# Substitutions in a minibinder against a TonB family protein

The target is an energy transducer TonB family protein from Pseudomonadota.

Target sequence: MGRYVGLLRPMIQQNLHVPAALRAMGLSGKATVEFEISPTGQLLWAKIIQPSPLSAVNRAALAAVKDGGFPPFLKKMPQRNTVFQIDVEVGAGSS

Starting binder sequence: NEDELELEFPGPPGAGKGAYRLTVSLPKGASREANYAMLSAMLDAYEERLAELEGDPEAEEDVIRAARRNREKLIAFRARVAQ

The two are predicted to dock like this:
């Protein structure tokens, strides 16, 4: 379980598109995304469960998860739809 | 809207009077203390950005002025949350 989450975080961070307004203002934030993935890696749904006060952060974080191409589950994992939670940092300060 | 604040920043050169805009929104149901802490962390990071701008000889005056105005807006917004 932890090994699969360790694969997800960098994939999501690599899909992240930092809004120009955040970069121009030097602002950043963190949002926690909850999402469900099937054993084949198909995303079923995603939502923000701990929002940033910056709405641009929340939108960017959610889009990064929705754009994710997730790998199939590892063979040792239970082969059923599973919910994950990932903190996503967005902004100039995060890079 | 009392739970929202709009920040403005000059847009790229040649964009006319265009500006970047960000909306700061307090989540519904969060405690007063949690909101204050979120705004304080944002303000701390923003103070570092402002210091960088004020020390940058290439920074334009309208950029520095906008950054100072946004700082004042954040301070006022945080004060409202503390009430």
């Amino acid at each position: 379980m932890g090994r699969y989450v360790g694969l997800l975080r960098p994939m999501i961070q690599q899909n992240l598109h930092v809004p120009a307004a955040l970069r121009a203002m030097g602002l950043s934030g963190k949002a926690t995304v909850e999402f469900e993935i099937s054993p084949t890696g198909q995303l079923l749904w995603a939502k923000i469960i701990q929002p940033s006060p910056l709405s641009a952060v929340n939108r960017a974080a959610l889009a990064a998860v929705k754009d994710g191409g997730f790998p199939p589950f590892l063979k040792k994992m239970p082969q059923r739809n599973t919910v994950f939670q990932i903190d996503v940092e967005v902004g100039a300060g995060s890079s | 809207n009392e739970d929202e604040l709009e920040l403005e920043f000059p847009g790229p050169p040649g964009a006319g009077k265009g500006a970047y805009r960000l909306t700061v929104s307090l989540p519904k149901g969060a405690s007063r203390e949690a909101n204050y802490a979120m705004l304080s962390a944002m303000l701390d990071a923003y103070e570092e950005r402002l210091a960088e701008l004020e020390g940058d000889p290439e920074a334009e005056e309208d950029v520095i002025r906008a950054a100072r105005r946004n700082r004042e807006k954040l301070i006022a917004f945080r004060a409202r949350v503390a009430q």

Nothing here comes from a lab measurement: every structure and every outcome is a computed prediction.

## T23Y/S25M

Binder T23 and S25 sit on the second strand, where their backbones hydrogen-bond to the backbones of target S55 and P53, respectively. Following T23Y/S25M, the complex is predicted to be less stable than with the starting design, which remains the baseline.

The mutant has no reliable bound structure. Both new residues can still offer backbone hydrogen bonds, so their larger side chains may be obstructing the strand's close approach. Either could be responsible.

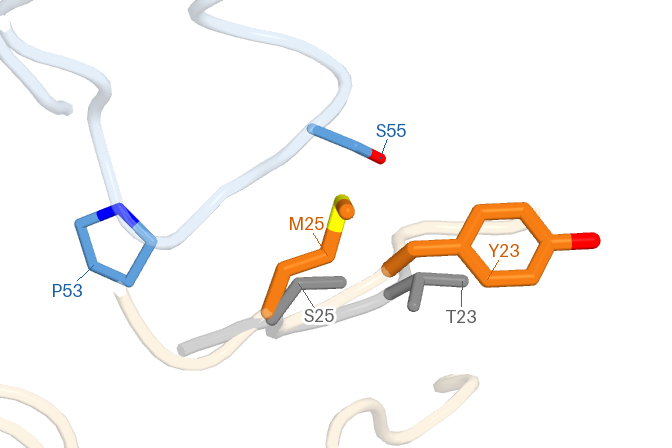
T23Y/S25M beside target P53 and S55, with old side chains in gray, new ones in orange and target residues in blue. In every panel, a dashed line is a polar contact in that particular model; a bond that most other predictions lack is treated as absent in the text.

## E8V

Binder E8, on the first strand, only grazes target M25. Carrying E8V, the binder is predicted to bind better than the baseline, and the substitution is kept.

V8 grazes the same methionine, so the contacts do not explain the gain. Valine favors strand conformations and may steady this part of the binder.

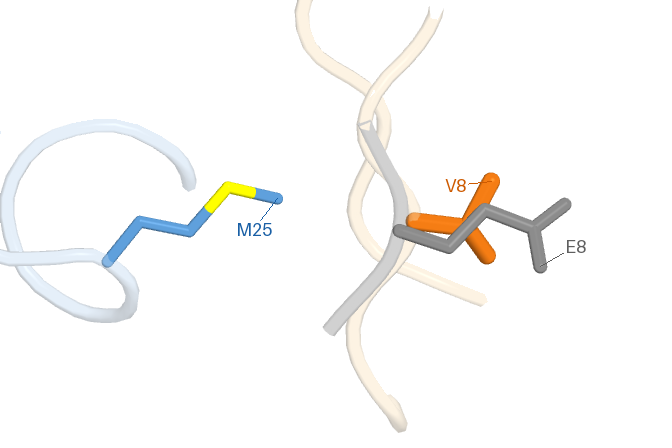
E8V shown with target M25.

## L22M

Binder L22, on the second strand, rests against target A21, L22, M25 and L54. The binder bearing L22M is expected to stick less well than the baseline, so the leucine stays.

The methionine trades target M25 for A56. Elsewhere, binder Y20 loses target A21 and A24, and binder Y46 loses target L27. In return, binder T23 gains a backbone hydrogen bond to target S55, M42 reaches target L27, and R49 reaches target A24. In this background, the lost aromatic packing may outweigh the gains.

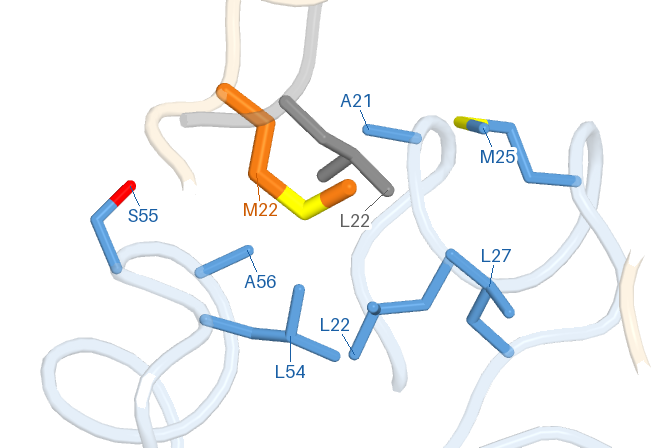
L22M among target A21, L22, M25, L27, L54, S55 and A56.

## F9M/R49Y

Binder F9, on the first strand, covers target A24 and M25. Binder R49, on the first helix, hydrogen-bonds to the backbone of target A24 and lies against M25 and G26. Following F9M/R49Y, the predicted complex is far less stable, and the baseline stands.

No dependable binding mode emerges. Arginine can donate hydrogen bonds to exposed carbonyls where a target helix ends, and a rigid tyrosine may be unable to copy that geometry. This mutant alone cannot separate the two substitutions.

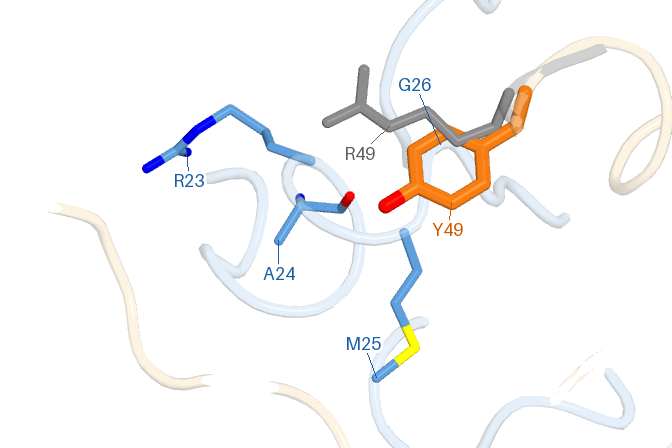
R49Y laid onto the earlier design's pose, with target R23, A24, M25 and G26.

## Y46F

Binder Y46, on the first helix, contacts target M25 and L27. Carrying Y46F, the binder is predicted to bind far worse than the baseline, and the tyrosine is retained.

The placement on the target becomes uncertain, although only a hydroxyl is removed. That group has no identified hydrogen bond to the target, leaving the size of the loss unexplained. It may help organize the binder's own structure.

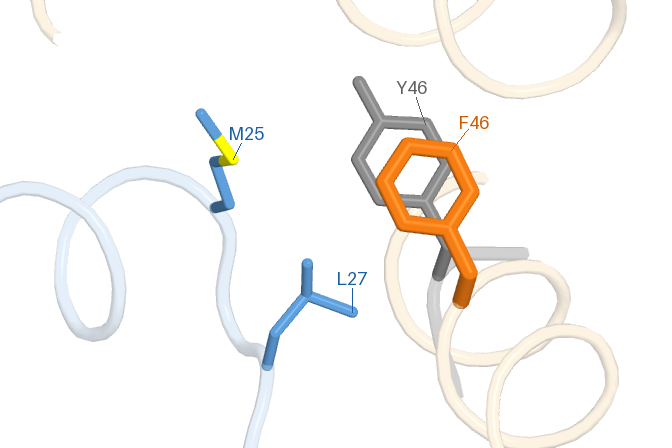
Y46F next to target M25 and L27.

## F9M/A15S

Binder F9 lies over target A24 and M25, while binder A15 is in a loop with no persistent target contact. The binder bearing F9M/A15S is expected to stick better than the baseline, and both substitutions carry forward.

M9 holds target M25 but lets go of A24, S15 makes no lasting contact, and binder M42 now meets target L27. A flexible methionine may let the surrounding side chains settle, though the serine could also contribute. Since F9M is tolerated here, R49Y becomes the likelier cause of the earlier loss.

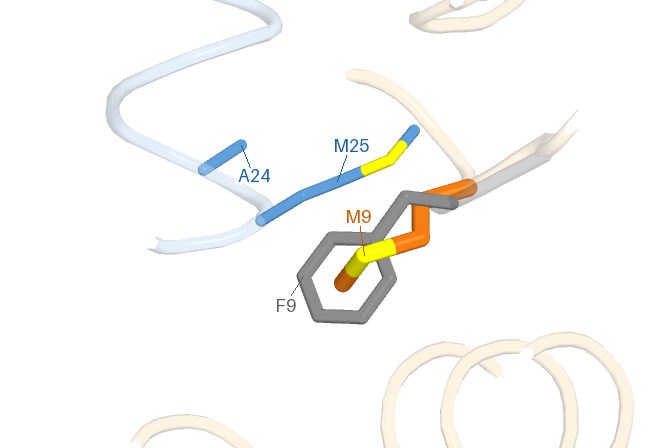
F9M beside target A24 and M25.

## L5V/Y20L/L22M/M42H

Binder L5, on the first strand, has no regular contact with the target. Binder Y20 touches target A20, A21 and A24; binder L22 touches target A21, L22, M25 and L54; and binder M42, on the first helix, touches target L27 and L54. Following L5V/Y20L/L22M/M42H, the complex is predicted to be more stable, and this mutant becomes the baseline.

V5 stays out of the interface, L20 keeps target A20 and A21, M22 meets target L22, L54 and A56, and H42 preserves the methionine's contacts. Binder T23 adds hydrogen bonding to target S55, and binder V24 now rests on target L54, suggesting a better-seated second strand.

L22M was unfavorable alone, so either its effect depends on neighbors such as the smaller L20, or the other substitutions outweigh its cost. None can be credited individually.

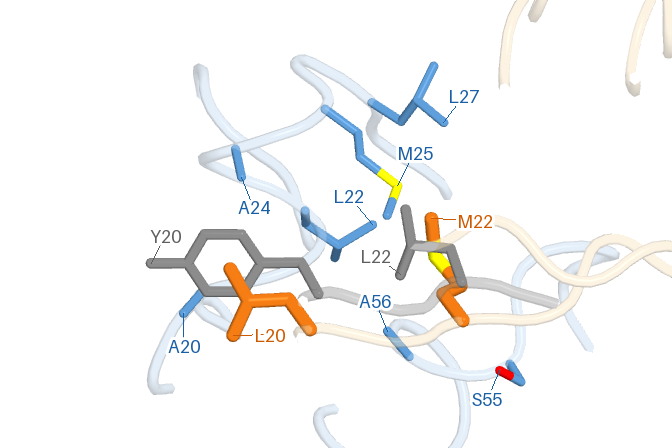
L22M and Y20L with target A20, L22, A24, M25, L27, S55 and A56.

## V8Q/M38Y/H42Y/R49P

Binder V8 brushes target M25. Along the binder's first helix, M38 touches target P53, H42 touches target L27 and L54, and R49 engages target A24, M25 and G26. Carrying V8Q/M38Y/H42Y/R49P, the binder is predicted to bind far worse than the baseline, and all four are dropped.

The mutant cannot be placed with confidence. Proline removes the arginine's hydrogen bond and tends to break helices, while the tyrosines may crowd the target's loops. The individual effects remain unresolved.

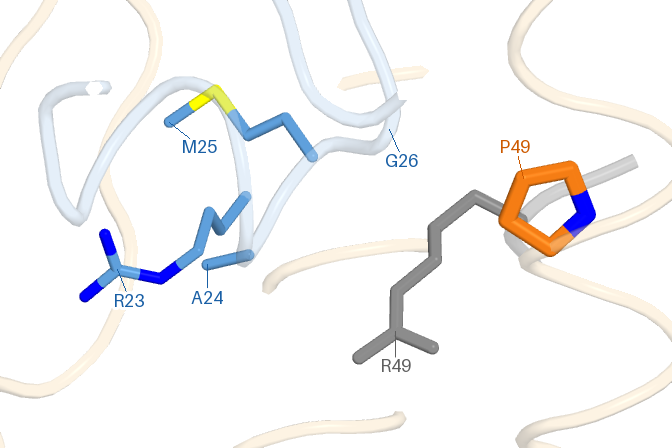
R49P superimposed on the earlier design's pose, near target R23, A24, M25 and G26.

## L20Y/P27A/Y46P/R49A

Binder L20 contacts target A20 and A21, and binder P27, in a loop, skims target P53. Binder Y46 and R49 both lean on target M25, with R49 also touching G26 and bonding to the A24 backbone. The binder bearing L20Y/P27A/Y46P/R49A is expected to stick far less well, leaving the baseline unchanged.

There is no trustworthy complex to inspect. Tyrosine at position 20 was compatible with earlier designs, so suspicion falls more on the helix, which loses two long interface side chains and acquires a proline.

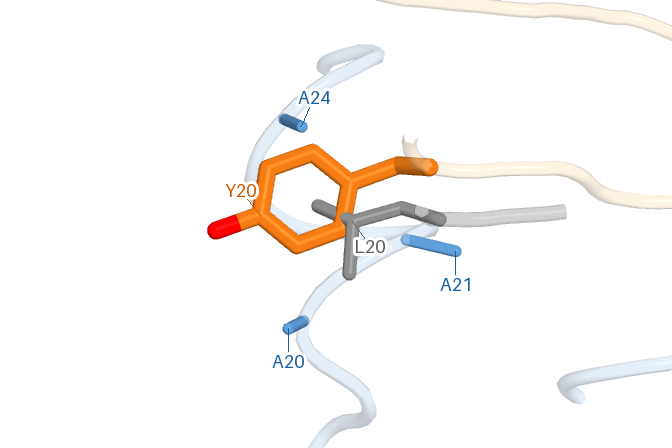
L20Y with target A20, A21 and A24.

## R21L/V24L/P27V/M38N

On the binder's second strand, R21 lightly touches target A21 and R59, and V24 rests on target L54. Binder P27 skims target P53, against which binder M38 sits more fully. Following R21L/V24L/P27V/M38N, the modelled complex is less stable, and the set is not adopted.

L21, L24 and V27 reproduce the old contacts, and binder M9 picks up target A24, but N38 no longer holds target P53. A short, polar asparagine is a poor match for a proline ring, making M38N a plausible but untested explanation.

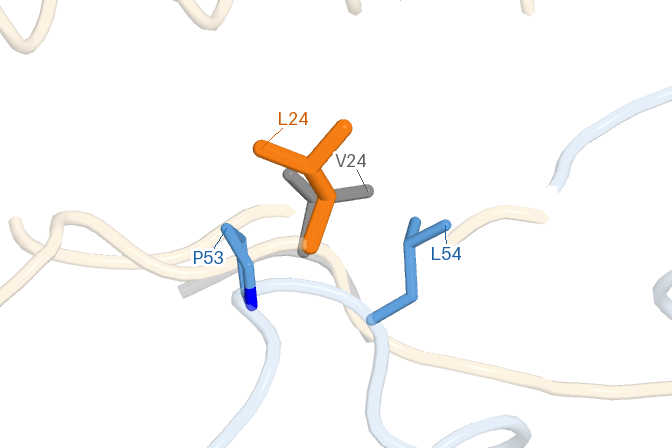
V24L beside target P53 and L54.

## R49F

Binder R49 reaches the backbone of target A24 while lying along M25 and G26. Carrying R49F, the binder is predicted to bind far worse than the baseline, so the arginine stays.

This substitution alone is enough to leave the bound arrangement uncertain. Phenylalanine offers a large nonpolar surface but no side-chain hydrogen-bond donor, which suggests that bulk cannot stand in for the arginine's polar tip.

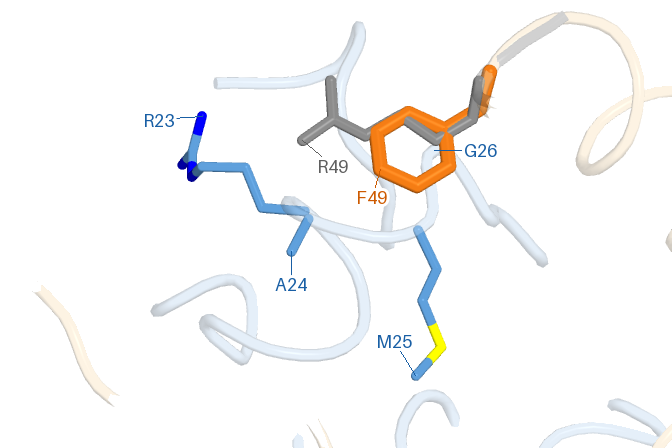
R49F with target R23, A24, M25 and G26.

## V8I/T23S/V24T/R49V

Binder V8 is marginally in contact with target M25, binder T23 hydrogen-bonds to target S55, and binder V24 touches target L54. Binder R49 supplies the bond to the target A24 backbone. The binder bearing V8I/T23S/V24T/R49V is expected to stick far less well than the baseline and is set aside.

No well-defined complex results. The strand substitutions are fairly conservative, although T24 puts a hydroxyl beside a target leucine. Valine at position 49 has neither arginine's reach nor its donors and is the likeliest cause, though it is not tested alone.

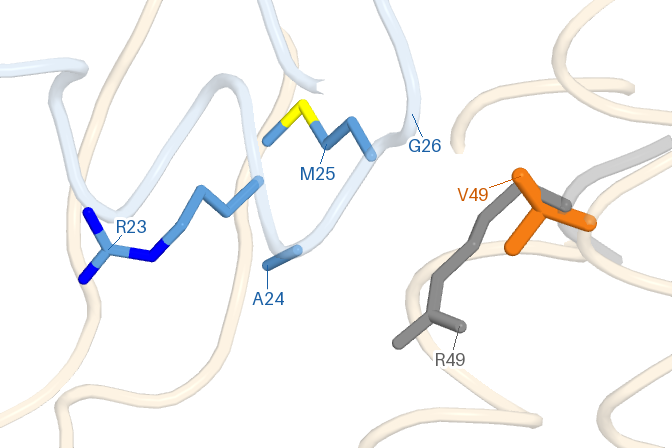
R49V placed on the earlier design's pose, alongside target R23, A24, M25 and G26.

## M22E

Binder M22 nestles among target L22, L54 and A56. Following M22E, the complex is predicted to be far less stable, and the baseline keeps its methionine.

The mutant finds no convincing position on the target. Leucine and methionine both give defined complexes here, whereas glutamate would have to shed water and bury its charge among nonpolar side chains. That cost probably accounts for the loss.

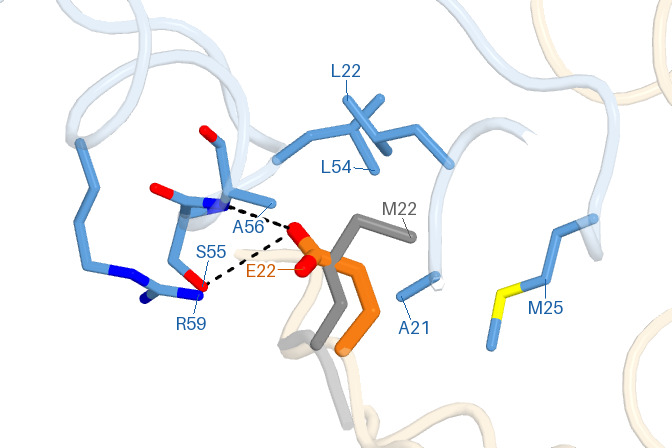
M22E amid target A21, L22, M25, L54, S55, A56 and R59.

## L20V/N70K

Binder L20 lies against target A20 and A21, and binder N70, on the second helix, just reaches target M25. Carrying L20V/N70K, the binder is predicted to bind far worse than the baseline, and neither substitution is kept.

Its binding mode is unresolved. Valine may be too short to reach the alanines as leucine and tyrosine do, or lysine may bring unwelcome length and charge near target M25.

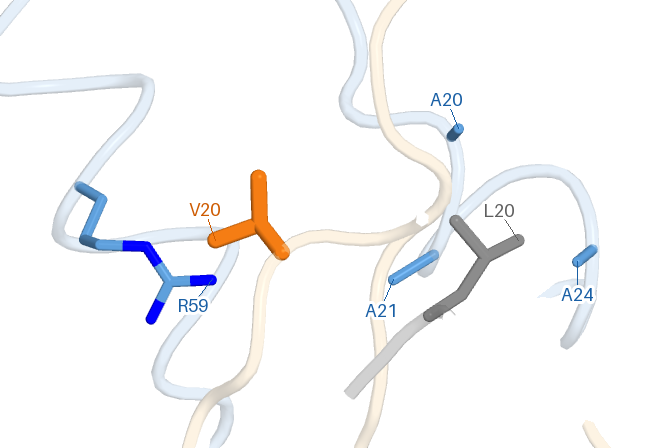
L20V overlaid on the earlier design's pose, with target A20, A21, A24 and R59.

## V8R/Y46R

Binder V8 sits at the fringe of target M25, and binder Y46 presses against it. The binder bearing V8R/Y46R is expected to stick far less well than the baseline, which stands.

No reliable pose is obtained. Both substitutions put positive charge near a nonpolar side chain. Since even Y46F was strongly unfavorable, losing the tyrosine may be sufficient, though V8R could add to the cost.

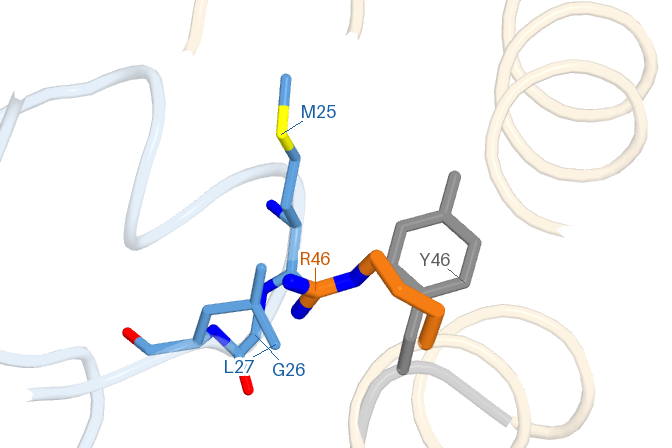
Y46R set onto the earlier design's pose, beside target M25, G26 and L27.

## L7I/R49F

Binder L7, on the first strand, contacts target M25, as does binder R49, which also touches G26 and bonds to the A24 backbone. Following L7I/R49F, the predicted complex is far less stable, and the pair is discarded.

The bound structure is again uncertain. R49F does this by itself, so the mutant shows only that L7I does not rescue it.

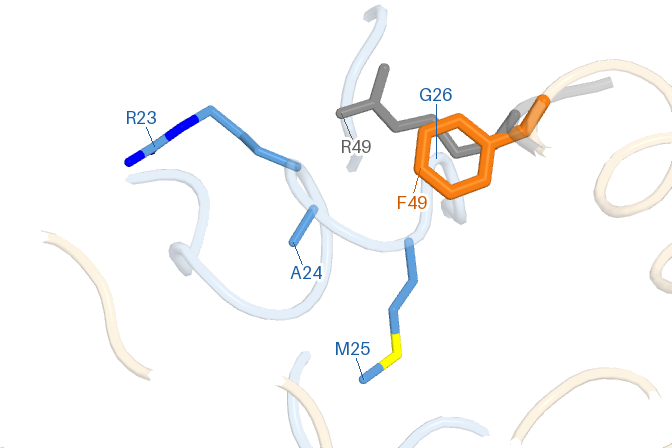
R49F mapped onto the earlier design's pose, with target R23, A24, M25 and G26.

## R49A

Binder R49 spans target M25 and G26 and hydrogen-bonds to the backbone of A24. Carrying R49A, the binder is predicted to bind far worse than the baseline, and the arginine is retained.

No confident placement remains. Alanine suits a helix and is too small to clash, so the loss most likely reflects the missing arginine interactions. That reading also fits the mutants with phenylalanine, tyrosine, valine or proline here.

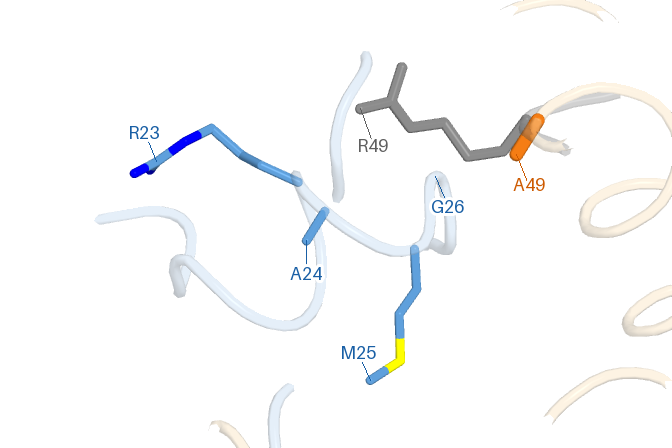
R49A positioned on the earlier design's pose, near target R23, A24, M25 and G26.

## The resulting design

The best design carries L5V/E8V/F9M/A15S/Y20L/L22M/M42H. It has a confidently modelled interface and is predicted to bind far better than the starting design.

Final binder sequence: NEDEVELVMPGPPGSGKGALRMTVSLPKGASREANYAMLSAHLDAYEERLAELEGDPEAEEDVIRAARRNREKLIAFRARVAQ

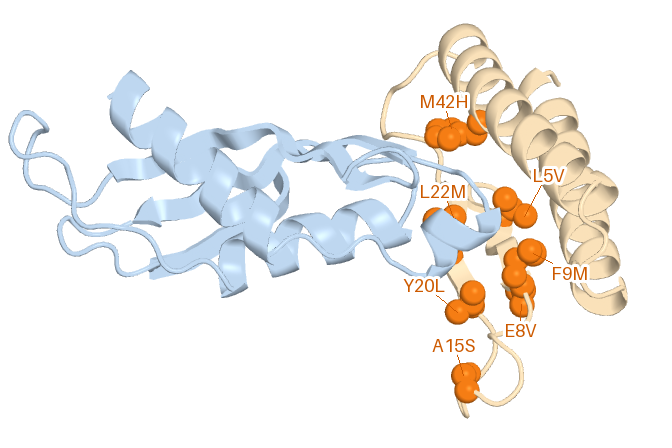
The whole final complex, with the target in pale blue, the binder in pale orange and side chains that differ from the start as orange spheres.

## What the predictions favor against this target

The predictions favor nonpolar cover for the target's A20–L27 and P53–A56 stretches, held in place by hydrogen bonds. Binder L7, M9, Y46 and R49 gather around target M25. Arginine is preferred at position 49, probably for its reach to the target A24 backbone, and tyrosine at position 46, where even phenylalanine is costly. Every mutant that replaces either is predicted to bind far worse.

On the binder's second strand, position 22 calls for a hydrophobic side chain facing target L22 and L54, with the choice of leucine or methionine apparently depending on context. L20 covers target A20 and A21, and V24 meets target L54. Small T23 and S25 accommodate backbone pairing with target S55 and P53. On the binder's first helix, M38 covers target P53, and histidine or methionine at position 42 can contact target L27 and L54. Valine is favored over glutamate at binder position 8 despite little direct contact.

The clearest things to avoid are replacing binder R49 or Y46 and burying a negative charge at position 22. Bulky residues at binder positions 23 and 25, a short one at 20, a polar one at 38 and prolines in the first helix also look unfavorable, but that evidence comes only from combined substitutions.